# Antibody Fv mutants against a fructose-like EIIB component

The target is PTS system fructose-like EIIB component 1 from Escherichia coli O157:H7.

Target sequence: MSKKLIALCACPMGLAHTFMAAQALEEAAVEAGYEVKIETQGADGIQNRLTAQDIAEATIIIHSVAVTPEDNERFESRDVYEITLQDAIKNAAGIIKEIEEMIASEQQ

Starting Fv, numbered sequentially along each chain: VH: EVQLVESGGGLVQPGRSLRLSCTASGFTSGFYIFSWVRQAPGKGLEWVAEIATWSDAQHTEYAESVKGRFTISRDDSKSIVYLQMNSLRTEDTALYYCTRLDVAEVEEDDGFYFYIDVWGKGTTVTVSS VL: DIQMTQSPSSVSASVGDRVTITCRASQSIGKNLNWYQQKPGKAPKLLIYAASSLQSGVPSRFSGSGSGTDFTLTISSLQPEDFASYFCQQYGGGRQTFGGGTKVEME

The two are predicted to dock like this:
């Protein structure tokens, strides 16, 4: 019954905004009942790297990015919902709800 | 109320090391950015180092004048930020402030802007032969 | 690194005077510019963030303006408690740079 949300947050220069987006997504996803894992990419490299298993098991995959993620081919076979860092910071809960509604309508 | 208390300053000879500690109290939780800012006697403010953290992720930055000699780090279990200062020089003599940075949204442009919202009282480092 | 050139380095003024302090960045920093006040023997305190946003509890006689490279702090009518040093700071979430400071002292 457990559902999983994964995300990738990336910005080449402003890691503070990356961490703000990651925090907002984690809080919203936990509130919505998801198990959560979020990868960050920046000048210090990749942290909390998403594995092939994470990507295969996820219900929702979000890219909150200002740049094309490193090793982006990992996601080729999955639907990825791309948002800005600012959208994540301002409206993570609303975005997750919209994605849930899209998934539900596709399963009808 | 958030408070920052620095310690570990003192008188040392050039080439020696010191470790400064910054104990943070009154924190709730979440994403934090800490930095060290120093002020030489009678001089202006100079940023030294910064650590930003979220979960297990972190990012550090250093002023060019201290890169390779100073290391900023944290102990999450004790809400302590450290500044390890190696190969000290006389120009490192200063009052060292621990600072916490915060962020605010500016409604007009939907931008997020960073500033120092908490300063400690500082701890004095004197590097002299 | 971004250089912050602050002027003047000092100003002598009387209570009631209008005081203007400027900072120039060596490259565009948008609105990533803060102003701090420091009284002798005390840690600095924030006055203005994001170039023109007044911090809570700061009197309205303080105002900030500018964007890009040129920024101004204005004290519209100097009060006795405003004799202090003032510093600008650029900070966009990475490396920080302070201006050299401006000492506002009594004539």
């Amino acid at each position: 019954m457990s559902k999983k949300l994964i995300a990738l947050c990336a910005c080449p220069m402003g890691l503070a905004h990356t961490f703000m987006a990651a925090q907002a997504l984690e809080e919203a996803a936990v509130e919505a009942g998801y198990e959560v894992k979020i990868e960050t990419q920046g000048a210090d490299g990749i942290q909390n790297r998403l594995t092939a298993q994470d990507i295969a098991e996820a219900t929702i995959i979000i890219h909150s990015v200002a740049v094309t993620p490193e090793d982006n081919e990992r996601f080729e076979s999955r639907d990825v919902y791309e948002i800005t860092l600012q959208d994540a910071i301002k409206n993570a809960a609303g975005i997750i709800k919209e994605i849930e509604e899209m998934i539900a309508s596709e399963q009808q | 109320e958030v408070q920052l208390v620095e310690s570990g300053g003192g008188l040392v000879q050039p080439g020696r090391s010191l470790r400064l500690s910054c104990t943070a109290s009154g924190f709730t939780s979440g994403f934090y950015i800490f930095s060290w800012v120093r002020q030489a006697p009678g001089k202006g403010l100079e940023w030294v180092a910064e650590i930003a953290t979220w979960s297990d992720a972190q990012h550090t930055e250093y002023a060019e004048s201290v890169k390779g000699r100073f290391t900023i780090s944290r102990d999450d279990s004790k809400s302590i930020v450290y500044l390890q200062m190696n190969s000290l020089r006389t120009e490192d003599t200063a009052l060292y402030y621990c600072t916490r940075l915060d962020v605010a949204e500016v409604e007009e442009d939907d931008g997020f802007y960073f500033y120092i919202d908490v300063w400690g009282k500082g701890t004095t480092v004197t590097v002299s032969s | 690194d971004i250089q912050m050139t602050q002027s003047p380095s000092s100003v002598s003024a009387s209570v009631g005077d209008r005081v203007t302090i400027t900072c120039r960045a060596s490259q565009s920093i948008g609105k990533n510019l803060n102003w701090y006040q420091q009284k002798p023997g005390k840690a600095p305190k924030l006055l203005i963030y994001a170039a023109s946003s007044l911090q809570s509890g700061v009197p309205s006689r303080f105002s900030g303006s500018g964007s890009g490279t040129d920024f101004t702090l204005t004290i519209s009518s100097l009060q006795p408690e405003d004799f202090a040093s003032y510093f600008c700071q650029q900070y966009g979430g990475g490396r920080q740079t302070f201006g050299g400071g401006t000492k506002v002292e009594m004539e």

All structures and binding effects here are predictions, and none of these antibodies has been made or assayed.

## Heavy-chain Gly30→Lys + Ala52→Ile + Ala57→Leu

With heavy-chain Gly30→Lys + Ala52→Ile + Ala57→Leu, predicted binding improves over the starting template. Ile52 keeps alanine's contact with target Phe19 and adds Ala16, while Leu57 keeps target Phe19 and Gln47 and adds Asn48. Position 30 only grazes target Gln23 either way, and heavy-chain Gln58 loses its backbone hydrogen bond to target Gln47. The larger aliphatic side chains probably fill space around Phe19, although no mutation is isolated. This mutant becomes the template.

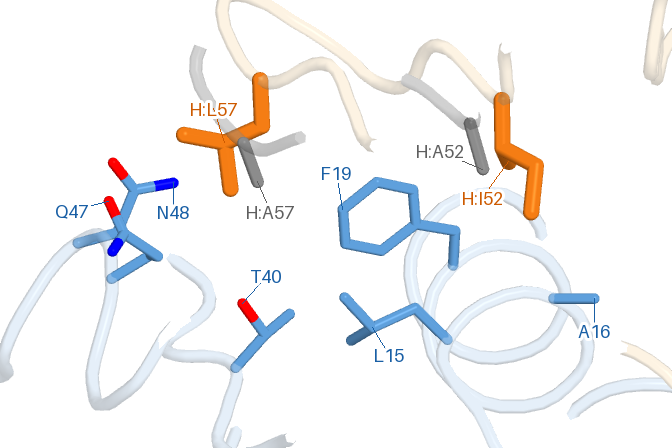
Heavy-chain Ala52→Ile + Ala57→Leu, with old side chains in gray, new ones in orange and target residues, including Ala16, Phe19, Gln47 and Asn48, in blue. Only one of the repeated predictions is pictured each time, with dashes for its possible hydrogen bonds; a bond that most other predictions lack is treated as absent in the text.

## Heavy-chain Trp54→Tyr + light-chain Gly92→Asp

Heavy-chain Trp54→Tyr + light-chain Gly92→Asp leaves predicted binding essentially unchanged. Like tryptophan, Tyr54 lies against target Phe19, Ala22, Gln23 and Glu26 and hydrogen-bonds to Glu26, though it misses Ile38. Position 92 still only brushes target His17, and heavy-chain Glu105 loses its salt bridge to target Lys90. Another hydrogen-bonding aromatic seems tolerable at 54, but the template stays as it is.

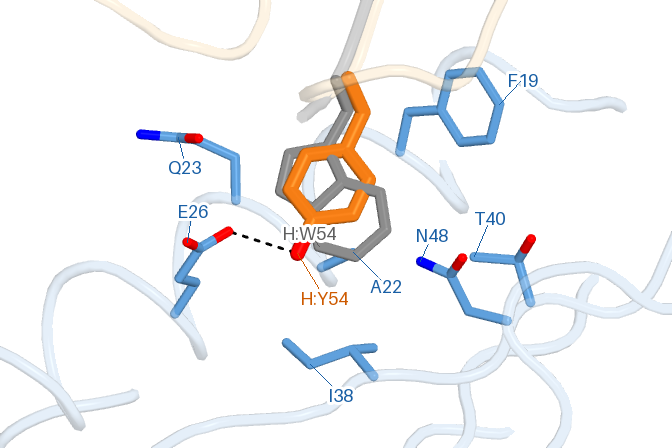
Heavy-chain Trp54→Tyr beside target Phe19, Ala22, Gln23, Glu26 and Ile38.

## Heavy-chain Gly111→Asp

The modelled interaction gets stronger with heavy-chain Gly111→Asp. Glycine has no consistent target contact, whereas aspartate just reaches target His17 and Gln86. Heavy-chain Ser29 also gains a hydrogen bond to target Gln23. Aspartate may suit these polar neighbors or restrain the CDR-H3 loop, but such light contacts leave the cause uncertain. The mutation is carried forward.

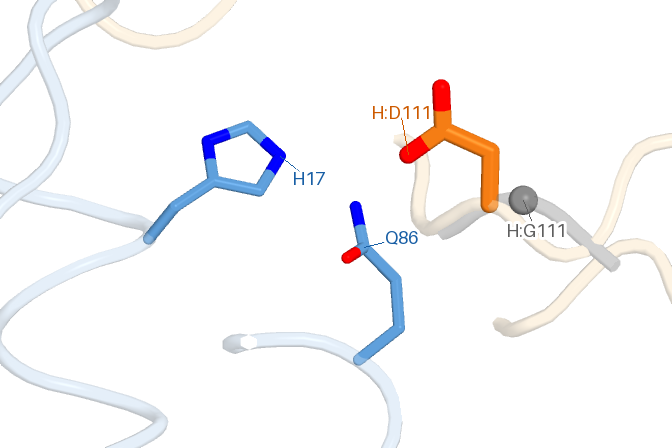
Heavy-chain Gly111→Asp with target His17 and Gln86.

## Heavy-chain Trp54→Pro + Val103→Thr + Glu105→Tyr

Predicted binding is greatly reduced by heavy-chain Trp54→Pro + Val103→Thr + Glu105→Tyr. Of tryptophan's broad footprint, Pro54 retains only target Gln23, and the hydrogen bond to Glu26 disappears. Thr103 still meets target Met20, while Tyr105 trades the salt bridge with target Lys90 for a hydrogen bond. Losing the indole ring is the likeliest cause, though this mutant cannot separate the effects. The template is retained.

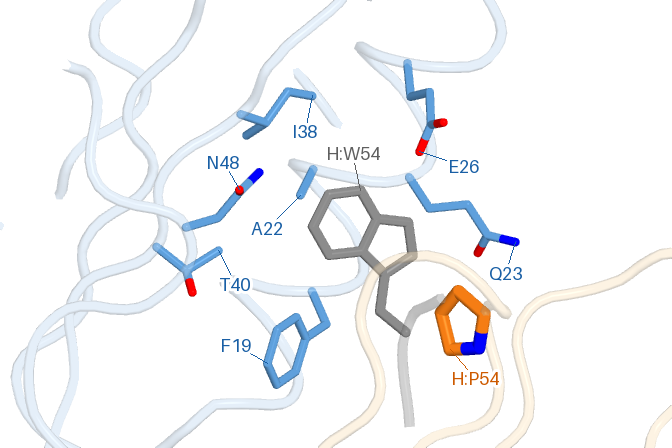
Heavy-chain Trp54→Pro with target Phe19, Gln23, Glu26 and Ile38.

## Heavy-chain Thr53→Val + Glu105→Tyr

Heavy-chain Thr53→Val + Glu105→Tyr strengthens the modelled interaction. Position 53 skims target Phe19 before and after. Tyr105 rests against target Lys90 as glutamate does, but without the salt bridge. An aromatic ring may suit lysine's aliphatic stem, yet the contacts do not clearly explain the gain. Both mutations enter the template.

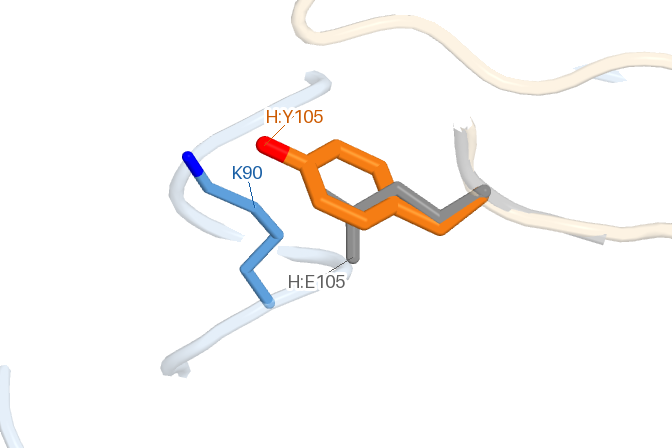
Heavy-chain Glu105→Tyr beside target Lys90.

## Heavy-chain Lys30→Tyr + Trp54→Leu

With heavy-chain Lys30→Tyr + Trp54→Leu, the modelled interaction gets much weaker. Tyr30 replaces a marginal lysine with packing against target Gln23 and Glu27 and a hydrogen bond to Glu27. Leu54 keeps target Phe19, Ala22 and Gln23 but loses Glu26, its hydrogen bond included, and Ile38. This suggests that hydrophobicity alone is insufficient at 54, although Tyr30 could contribute to the loss. Neither mutation is kept.

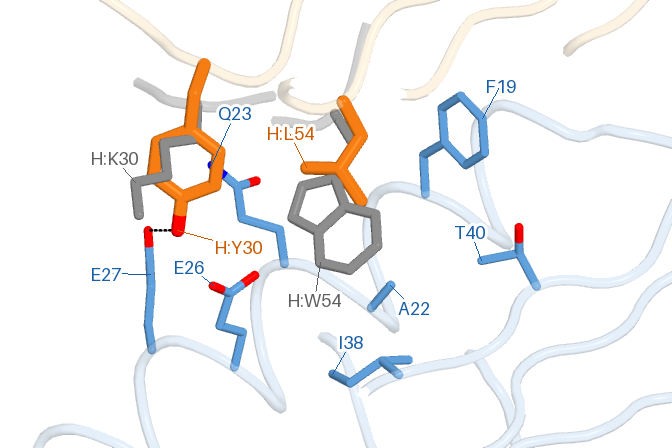
Heavy-chain Lys30→Tyr + Trp54→Leu with target Phe19, Gln23, Glu26 and Glu27.

## Heavy-chain Lys30→Thr + Phe112→Thr

Heavy-chain Lys30→Thr + Phe112→Thr reduces predicted binding. Phe112 spans target Met20, Gln86, Ile89 and Lys90, whereas threonine packs only against Met20 and hydrogen-bonds to Gln86. Thr30 gains a hydrogen bond to target Gln23, but heavy-chain Tyr105 loses its packing with target Lys90. The new polar contacts apparently fail to repay the lost nonpolar burial. The template stands.

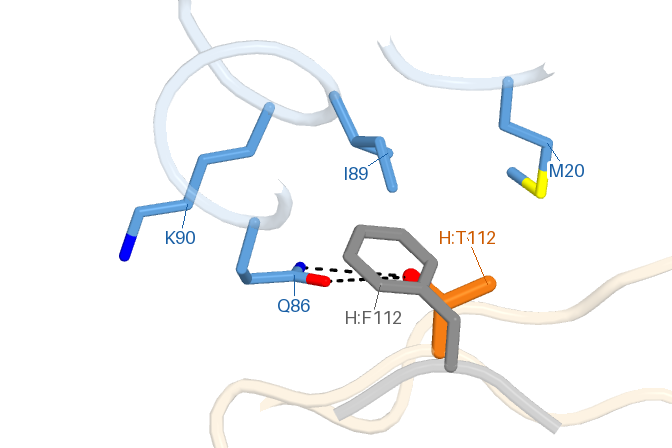
Heavy-chain Phe112→Thr among target Met20, Gln86, Ile89 and Lys90.

## Heavy-chain Lys30→Asn + Leu57→Met

The modelled interaction weakens with heavy-chain Lys30→Asn + Leu57→Met. Asn30 hydrogen-bonds to target Gln23 and Glu26, which lysine scarcely reaches, and Met57 keeps leucine's contacts with target Phe19, Gln47 and Asn48. Heavy-chain Phe31 loses its packing with target Ala16, but the contacts otherwise offer little explanation. The mutant is set aside.

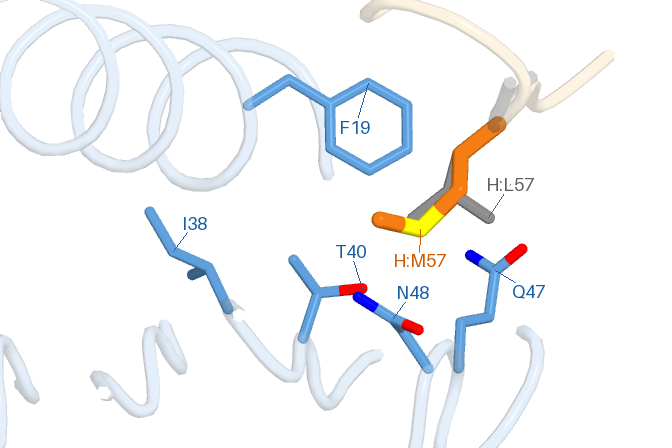
Heavy-chain Leu57→Met near target Phe19, Gln47 and Asn48.

## Heavy-chain Val103→Ala + light-chain Gly92→Asp

Predicted binding is slightly improved by heavy-chain Val103→Ala + light-chain Gly92→Asp. Ala103 still meets target Met20, and position 92 remains at the fringe of target Met13 and His17. In the heavy chain, Asp111 gains a hydrogen bond to target Gln86 and Phe112 a backbone hydrogen bond to target His17, while Asp110 approaches the like-charged target Asp87. A small settling of CDR-H3 may account for the modest gain. This mutant becomes the template.

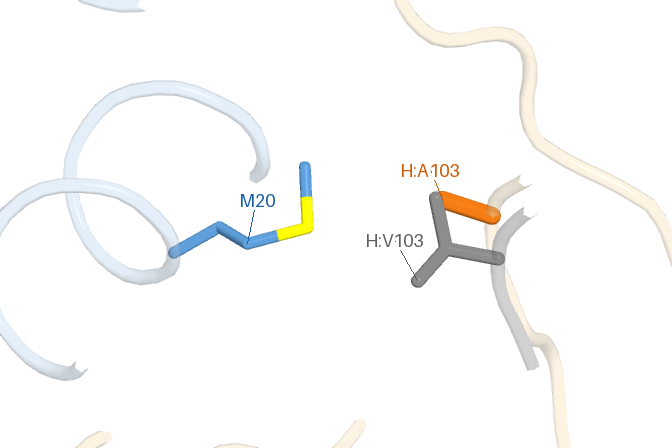
Heavy-chain Val103→Ala beside target Met20.

## Heavy-chain Trp54→Pro

On its own, heavy-chain Trp54→Pro makes the modelled interaction far weaker. In this template tryptophan covers target Phe19, Ala22, Gln23, Glu26, Ile38 and Thr40 and hydrogen-bonds to Gln23. Proline reaches only Phe19. The Fv shifts, and heavy-chain Leu57 loses target Phe19 and Gln47, suggesting that the large ring anchors the binding orientation. Trp54 stays.

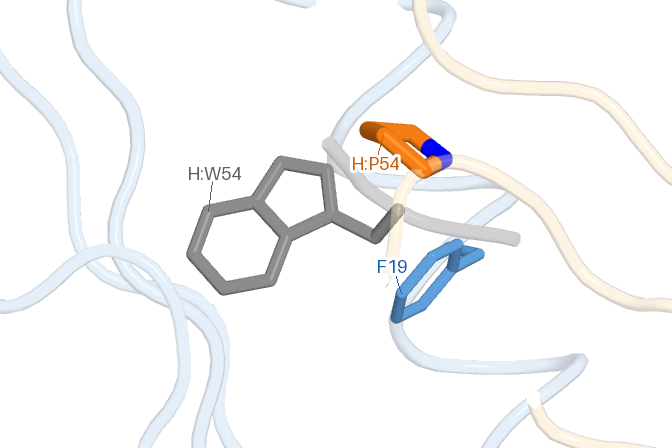
Heavy-chain Trp54→Pro at target Phe19, with the old binder overlaid on the new pose.

## Heavy-chain Ala103→Phe + Asp111→Ala + light-chain Gly93→Trp

Combining heavy-chain Ala103→Phe + Asp111→Ala + light-chain Gly93→Trp reduces predicted binding. Phe103 keeps target Met20, and Trp93 lies against target Met13 and His17, where glycine only grazes Ala16. However, Ala111 loses the hydrogen bond to target Gln86, and heavy-chain Phe112 loses its backbone bond to target His17. The added bulk seems not to compensate for these polar losses. The template is unchanged.

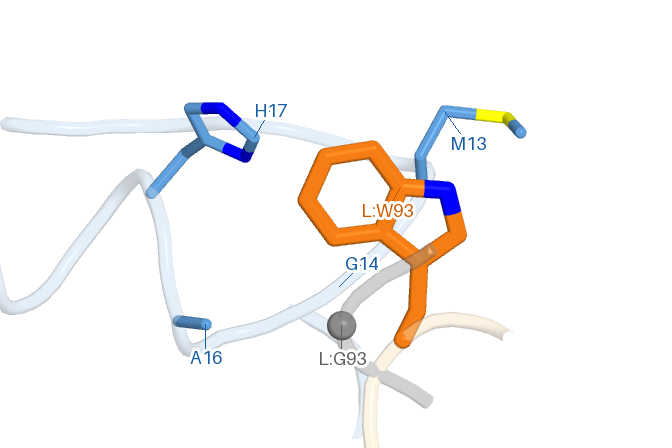
Light-chain Gly93→Trp with target Met13, Gly14, Ala16 and His17.

## Heavy-chain Val53→Ile + Asp111→His + Phe114→Thr

Heavy-chain Val53→Ile + Asp111→His + Phe114→Thr gives a weaker modelled interaction. Position 53 stays marginal to target Phe19, and His111 lacks aspartate's hydrogen bond to target Gln86. Thr114 gives up all of phenylalanine's packing with target Ala16, His17 and Met20, presumably because it is too short. Either loss could explain the result, and none of the mutations is kept.

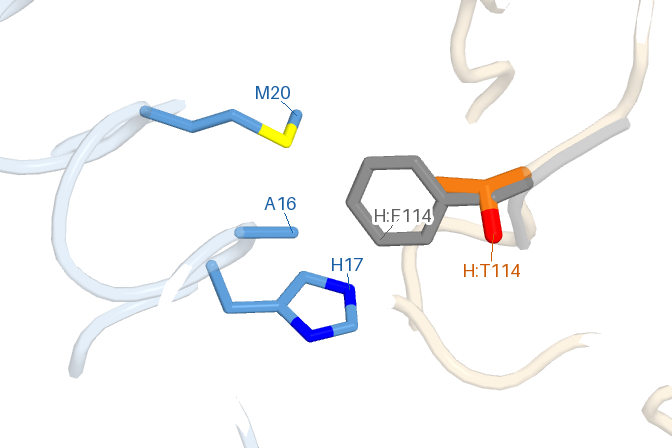
Heavy-chain Phe114→Thr with target Ala16, His17 and Met20.

## Heavy-chain Trp54→Pro + Leu57→Gly

Predicted binding is sharply reduced with heavy-chain Trp54→Pro + Leu57→Gly. Pro54 makes no lasting target contact, while Gly57 loses target Phe19 and only skims Asp44 and Gln47. The Fv repositions, with heavy-chain Phe31 leaving target Met20 and gaining Ala22 and Glu26. Removing both large side chains probably undoes the hold of CDR-H2 around Phe19. The template stands.

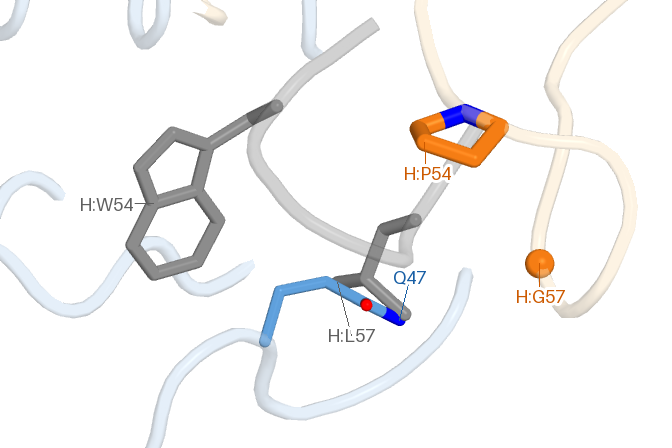
Heavy-chain Trp54→Pro + Leu57→Gly and target Gln47, with the old binder overlaid on the new pose.

## Heavy-chain Ile52→Lys

Heavy-chain Ile52→Lys weakens the modelled interaction. Lysine keeps target Ala16 and Phe19 and adds Leu15, but heavy-chain His59 loses its packing and hydrogen bond with target Asp44, and heavy-chain Trp54 its hydrogen bond to target Gln23. A charge in this nonpolar patch is probably costly to bury and may disturb its neighbors. Ile52 is retained.

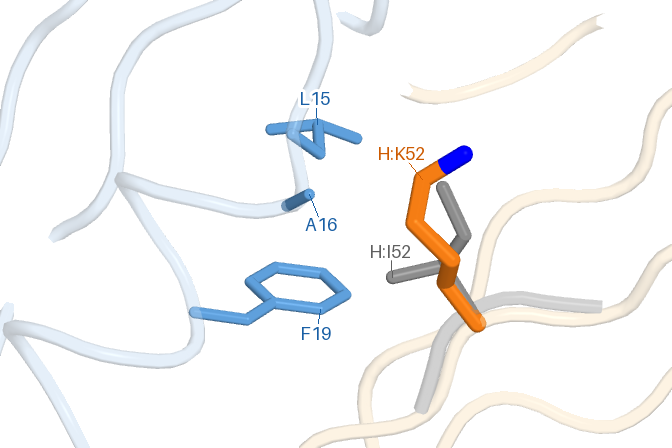
Heavy-chain Ile52→Lys beside target Leu15, Ala16 and Phe19.

## Heavy-chain Trp54→Pro + Asp111→Glu

With heavy-chain Trp54→Pro + Asp111→Glu, predicted binding is greatly reduced. Glu111 preserves the hydrogen bond to target Gln86, whereas the footprint of position 54 shrinks to target Phe19. Proline alone also causes a large loss, so it is the probable cause here. The mutant is not carried forward.

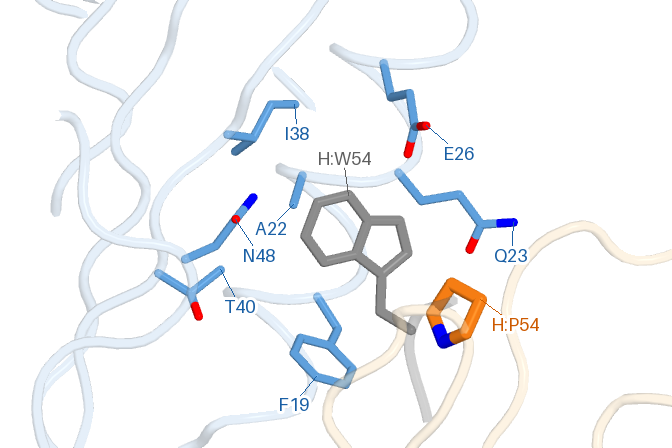
Heavy-chain Trp54→Pro with target Phe19, Gln23, Glu26, Ile38 and Thr40.

## What the predictions favor

The best design carries heavy-chain Gly30→Lys + Ala52→Ile + Thr53→Val + Ala57→Leu + Val103→Ala + Glu105→Tyr + Gly111→Asp and light-chain Gly92→Asp. Its predicted binding is greatly improved over the start, and its interface is modelled with confidence.

Final sequence: VH: EVQLVESGGGLVQPGRSLRLSCTASGFTSKFYIFSWVRQAPGKGLEWVAEIIVWSDLQHTEYAESVKGRFTISRDDSKSIVYLQMNSLRTEDTALYYCTRLDAAYVEEDDDFYFYIDVWGKGTTVTVSS VL: DIQMTQSPSSVSASVGDRVTITCRASQSIGKNLNWYQQKPGKAPKLLIYAASSLQSGVPSRFSGSGSGTDFTLTISSLQPEDFASYFCQQYDGGRQTFGGGTKVEME

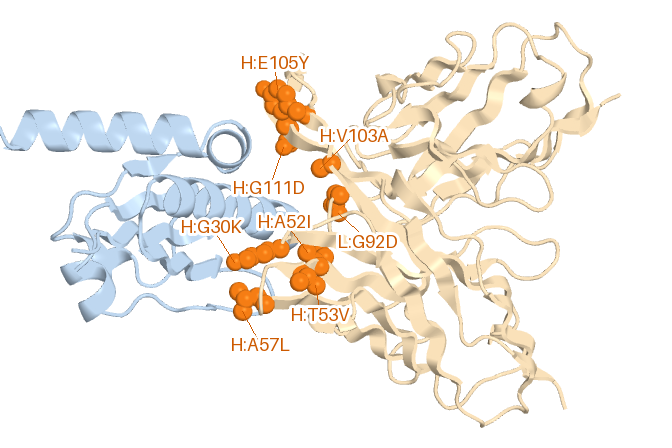
The whole final complex, with the target in pale blue, the binder in pale orange and side chains that differ from the start as orange spheres.

The predictions favor a heavy chain that covers the target helix around Ala16, Phe19 and Met20. Heavy-chain position 54 does best with a large hydrogen-bonding aromatic, tryptophan or apparently tyrosine, supported by aliphatic Ile52 and Leu57 and aromatic Phe31, Phe112 and Phe114. A small alanine suffices at 103. Around this core, the favored heavy chain pairs His59 with target Asp44, Asp111 with target Gln86, and Tyr105 and Asp110 with target Lys90.

The clearest things to avoid are proline at heavy-chain 54 and lysine at 52. Combined mutants also argue, less directly, against leucine at 54, threonine at 112 or 114, and alanine or histidine at 111. Extra hydrogen bonds from heavy-chain position 30 do not rescue predicted binding in the mutants that also alter the core.